An arginine beside a proline-rich loop marked the binding site on the target, a protein-tyrosine-phosphatase from an unclassified Frondihabitans. The binder was a 77-residue minibinder. Nothing was tested at the bench: all structures and binding effects were computed.

Target: MQAPFQLLFVCTGNICRSPYAELLLRERLGSPPFVAVASLGTSAAEGAPIPEPMVALATARGLTPGHHRGTQATAGALLGADLIIALDRHNRGRVVSMAPRTNRYTVTLREFGRLAQAVTDDDVRDLDVRSGNDQAERLRGVTRTVLALRGSVPPPPTPEFDDVVDPFGLSDAVYRQAVAEIEPAVETLASLLRRAVAAP

Starting binder, the first working design: DLEQVVYYLDYYVGSSGNPKIEEVIEELKESLGNEEKGIEILEDFIKFIEDYLKDDPDDPSYKRALEIAQEYINKVK

## Mutant 1: Tyr11Asp and Ser16Leu

In the binder's first helix, Tyr11 hydrogen-bonded to the target's Glu111, Arg114 and Arg150 and lay against Pro155 and Pro156. Binder loop residue Ser16 grazed the target's Val96 and Asn103. The predicted verdict on this pair was greatly reduced binding. No reliable complex emerged. Aspartate probably could not fill the ring's space, though leucine may have shared the blame.

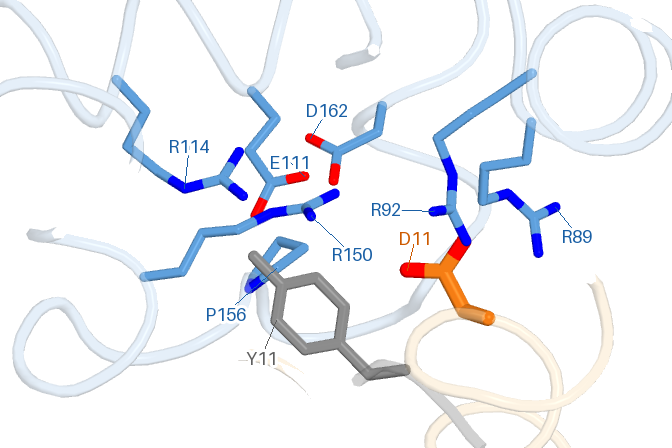
Tyr11Asp, with the old side chain gray, the new one orange, and target residues including Glu111, Arg114 and Arg150 blue. These views use one predicted model apiece and draw its polar contacts as dashes; the text goes by what most predictions agree on, which may be fewer bonds.

## Mutant 2: Tyr12His

The binder's Tyr12 rested on the target's Arg150 and Pro155 and hydrogen-bonded with that arginine. The binder bearing histidine was predicted to engage the target far less tightly than the working design. Its placement became uncertain, suggesting that a smaller, more polar ring could not replace tyrosine's packing and reach.

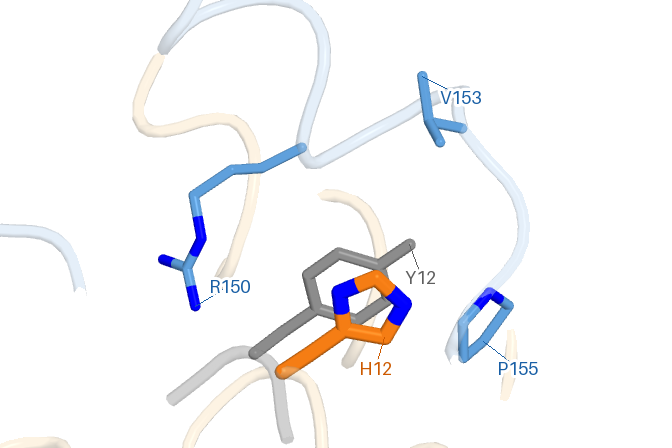
Tyr12His beside the target's Arg150, Val153 and Pro155.

## Mutant 3: Gly17Lys and Tyr52His

Binder loop residue Gly17 brushed the target's Val96, while Tyr52, in helix 3, had no lasting partner. One would expect this variant to bind about as tightly as the working design. Lysine settled against the target's Gly93 and Val96, histidine stayed unengaged, and the binder's Tyr11 lost target Pro156. Gain and loss may have cancelled, and neither replacement was kept.

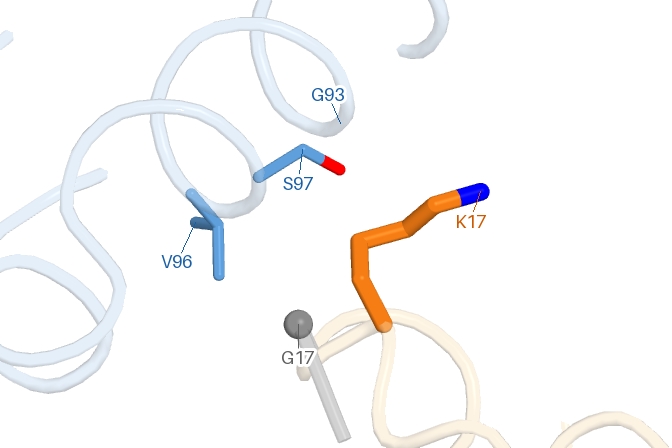
Gly17Lys near the target's Gly93, Val96 and Ser97.

## Mutant 4: Ser16Arg and Tyr52Trp

The binder's Ser16 only skimmed the target's Val96 and Asn103, and Tyr52 made no regular contact. The computed verdict was essentially unchanged binding, so the working design stayed. Arginine hydrogen-bonded to the target's Asn103 and Thr106, and tryptophan grazed Asn103. Repulsion from the nearby target Arg92 and Arg150 perhaps offset those bonds.

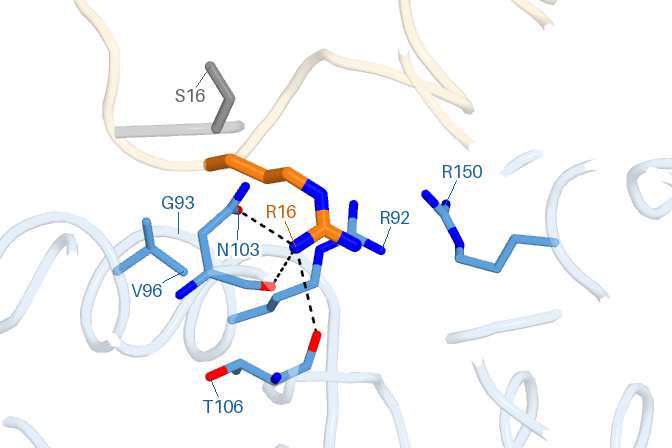
Ser16Arg among the target's Arg92, Asn103, Thr106 and Arg150.

## Mutant 5: Tyr8Glu

The binder's Tyr8, in helix 1, leaned on the target's Pro155. With glutamate, the modelled binder engaged the target about as tightly as before, and the replacement was dropped. That proline contact vanished, as did some contacts with target Arg150, but the binder's Asp10 gained a salt bridge to target Arg89, possibly compensating.

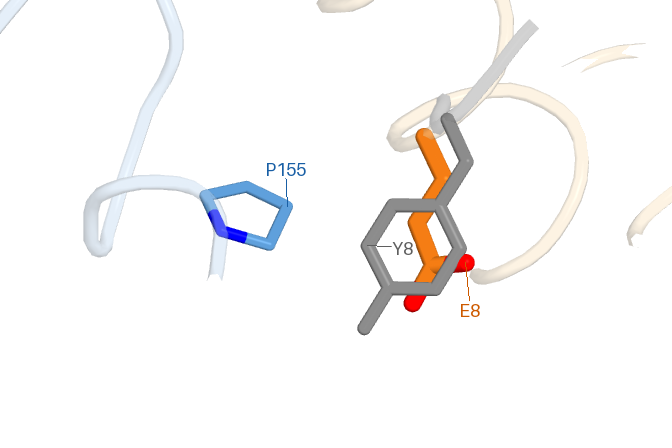
Tyr8Glu next to the target's Pro155.

## Mutant 6: Asp58Tyr and Arg64Tyr

Binder loop residue Asp58 lightly touched the target's Arg104, and Arg64, in helix 4, lay on target Gly151. One would expect this variant to bind far more weakly than the working design. It found no dependable position, and the modest original contacts did not explain why.

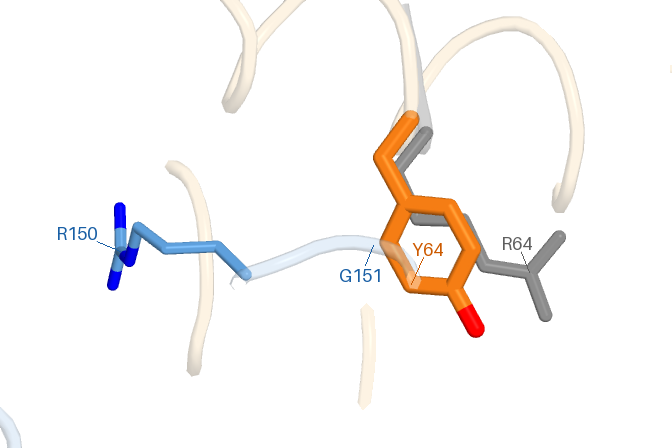
Arg64Tyr near the target's Arg150 and Gly151.

## Mutant 7: Tyr7His and Tyr11Gln

The binder's Tyr7 covered the target's Pro155 and Pro159 and hydrogen-bonded to the Pro156 backbone, while Tyr11 joined the prolines to target Glu111 and Arg114. The predicted verdict was sharply reduced binding. No credible complex formed. Glutamine can hydrogen-bond but lacks a broad ring, a plausible cause that could not be separated from histidine's effect.

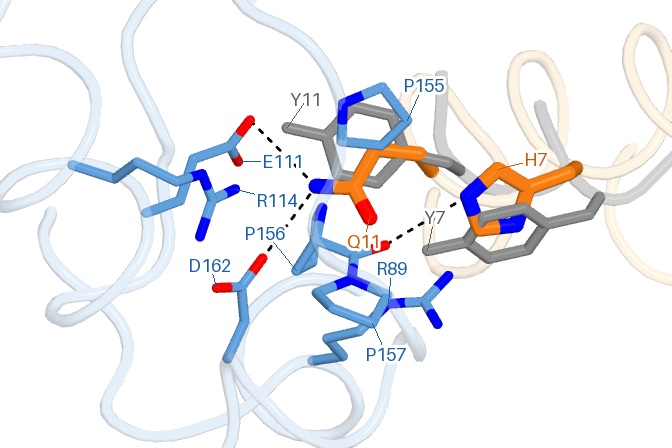
Tyr11Gln and Tyr7His with the target's Glu111, Arg114, Pro155 and Pro156.

## Mutant 8: Val24Ala and Asp51Glu

Neither the binder's Val24, in helix 2, nor Asp51, in helix 3, consistently touched the target. The binder bearing both replacements was predicted to engage more tightly, and became the working design. The new residues also stayed clear, so contacts offered no explanation. Both favor helices more than their predecessors, which may have steadied the fold.

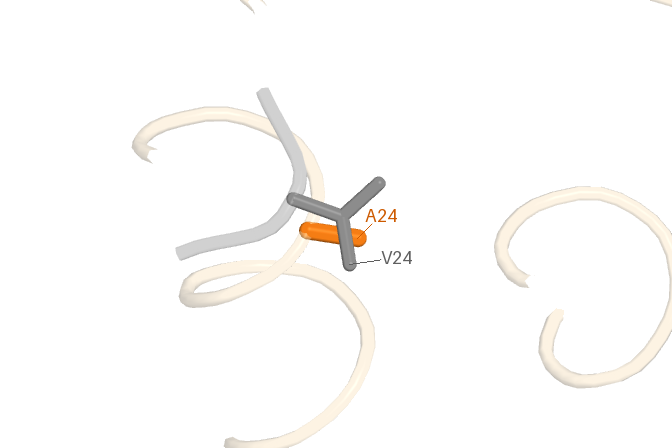
Val24Ala, with no target residue close enough to draw.

## Mutant 9: Ser61Glu and Arg64Ser

In binder helix 4, Ser61 hydrogen-bonded to the target's Arg150, and Arg64 grazed Gly151. One would expect this variant to bind much more weakly than the working design. Glutamate formed salt bridges with target Arg92 and Arg150, and serine bonded to the Gly151 backbone. However, glutamate also approached the negative target Glu111, and the binder's Tyr11 lost its packing there and its hold on Arg150. The new bonds apparently cost more valuable ones.

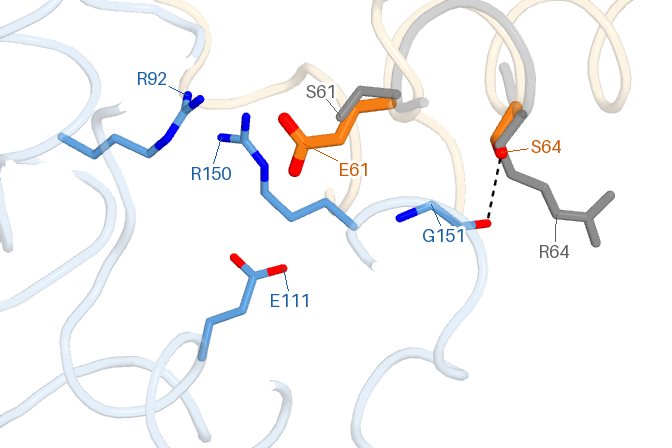
Ser61Glu and Arg64Ser with the target's Arg92, Glu111, Arg150 and Gly151.

## Mutant 10: Asp56Asn and Ser61Lys

Binder loop residue Asp56 made a salt bridge with the target's Arg104, and Ser61 bonded to Arg150. The modelled verdict was severely reduced binding. The binder could not be placed with confidence. Removing an attraction to one arginine and adding positive charge beside another could each have contributed.

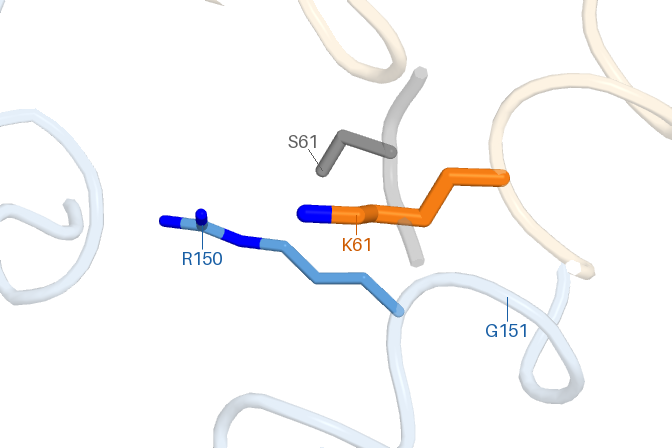
Ser61Lys beside the target's Arg150 and Gly151.

## Mutant 11: Tyr7Gln and Lys37Glu

The binder's Tyr7 now lay on the target's Pro159 and bonded to the Pro156 backbone, while Lys37, in helix 3, had no stable partner. The binder bearing this pair engaged the target more tightly in the prediction, and became the working design. Glutamine retained Pro159 and bonded to the Pro157 backbone instead. Binder Asp10 gained a salt bridge to target Arg89, although some packing elsewhere disappeared. Glu37 made no steady contact, but its charge may have suited the arginine-rich site; neither replacement could be credited alone.

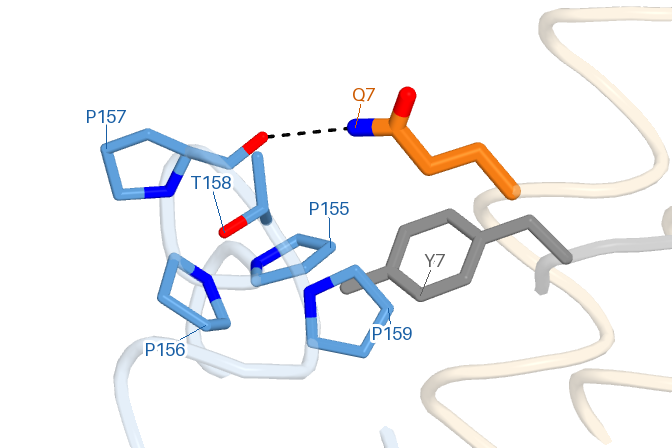
Tyr7Gln along the target's loop from Pro155 to Pro159.

## Mutant 12: Asp10Val and Ser16Phe

The binder's Asp10, in helix 1, paired with the target's Arg89 and touched Pro159, close to the like-charged Glu160. Binder Ser16 skimmed target Arg92, Val96 and Asn103. One would expect this variant to bind far more weakly than the working design. No trustworthy arrangement appeared. Valine could not preserve the salt bridge, and phenylalanine may have fitted this largely polar patch poorly.

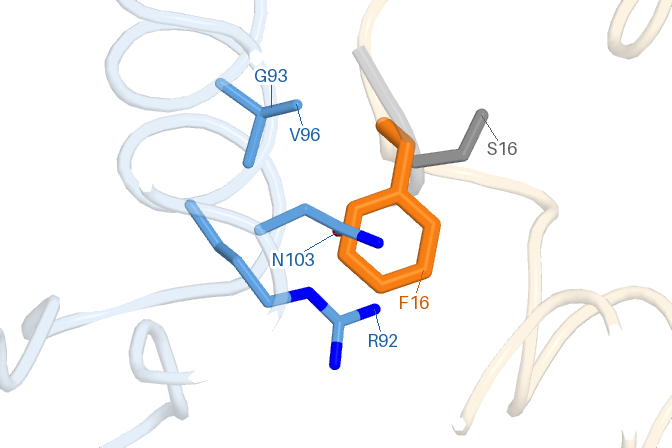
Ser16Phe near the target's Arg92, Val96 and Asn103.

## Mutant 13: Asp10Phe

Here only the binder's Asp10, the partner of target Arg89, was replaced. The computed verdict was reduced binding. Phenylalanine preserved the backbone hydrogen bond to Arg89 and the contact with Pro159, but lost the salt bridge. That attraction seemingly outweighed any repulsion from target Glu160.

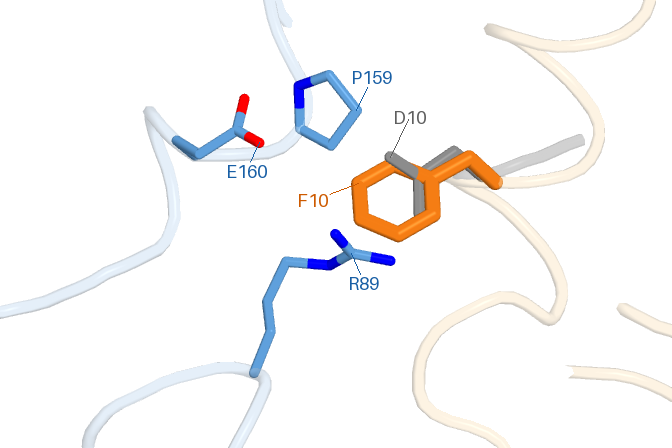
Asp10Phe with the target's Arg89, Pro159 and Glu160.

## Mutant 14: Asp10Glu and Tyr11Val

The binder's Asp10 held target Arg89, while Tyr11 bonded to target Glu111 and Arg114 and lay across Pro155, Pro156 and Pro159. The binder bearing both replacements was predicted to engage much less tightly than the working design. Glutamate kept the salt bridge, though not the backbone bond. Valine kept the prolines but lost Glu111 and Arg114, suggesting that nonpolar packing alone was insufficient.

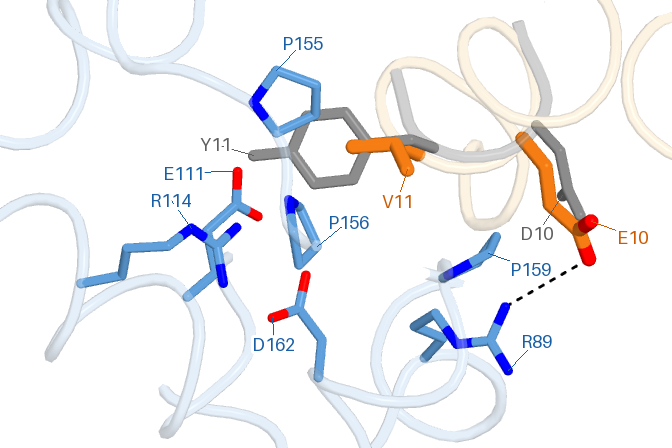
Tyr11Val and Asp10Glu with the target's Arg89, Glu111, Arg114 and Pro156.

## Mutant 15: Ser16Leu and Asp58Glu

The binder's Ser16 brushed target Arg92, Val96 and Asn103, and Asp58 brushed Arg104. One would expect this variant to bind far more weakly than the working design. Leucine took over packing against Arg92 from the binder's Ser15, while glutamate still only grazed Arg104. These small shifts did not readily explain so large a loss.

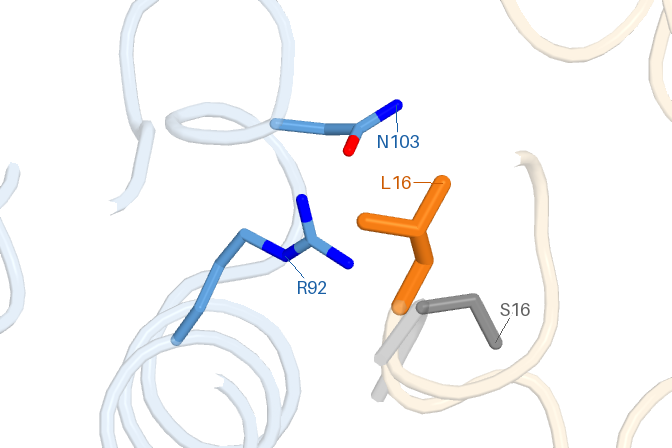
Ser16Leu beside the target's Arg92 and Asn103.

## Mutant 16: Ser61Ala

By now the binder's Ser61 made only glancing contact with the target's Arg150. The predicted verdict on alanine was improved binding, and it was kept. Alanine touched Arg150 just as lightly, but binder Tyr12 regained target Pro155, and binder Pro60 regained target Ala148. A small, helix-favoring residue probably helped the binder settle.

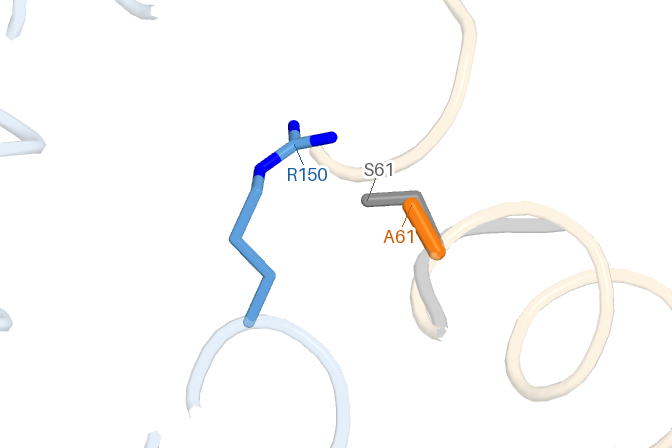
Ser61Ala next to the target's Arg150.

## The final design and its lessons

The best design carried Tyr7Gln, Val24Ala, Lys37Glu, Asp51Glu and Ser61Ala. It had a confidently modelled interface and was predicted to bind far better than the starting binder.

Final binder: DLEQVVQYLDYYVGSSGNPKIEEAIEELKESLGNEEEGIEILEDFIKFIEEYLKDDPDDPAYKRALEIAQEYINKVK

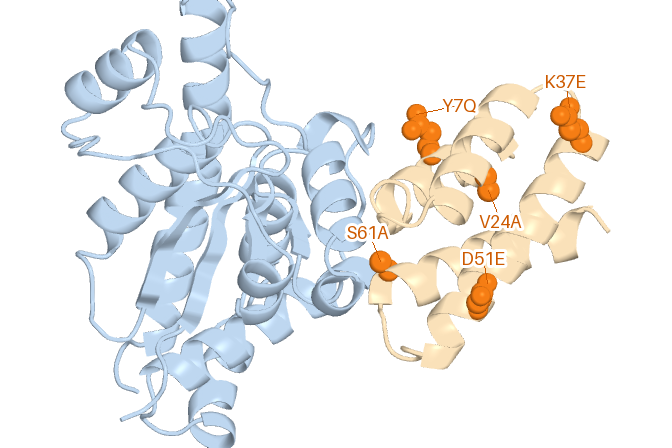
The final complex, with the target pale blue, the binder pale orange, and side chains that differ from the start as orange spheres.

The predictions favored tyrosines at binder positions 11 and 12, where rings could cover the target's prolines while the residues hydrogen-bonded to Glu111, Arg114 and Arg150. Every replacement of Tyr11 fared badly, though always with a second change, and Tyr12His did so alone. The rings at binder positions 7 and 8 appeared dispensable.

The target's arginines seemed to want well-placed acids: binder Asp10 for Arg89 and, less certainly, Asp56 for Arg104. Binder position 61 did best with alanine. On the evidence of paired replacements, the predictions argued against long, charged side chains there and large nonpolar ones at binder position 16, and against any new contact that loosened the hold of the binder's Tyr11.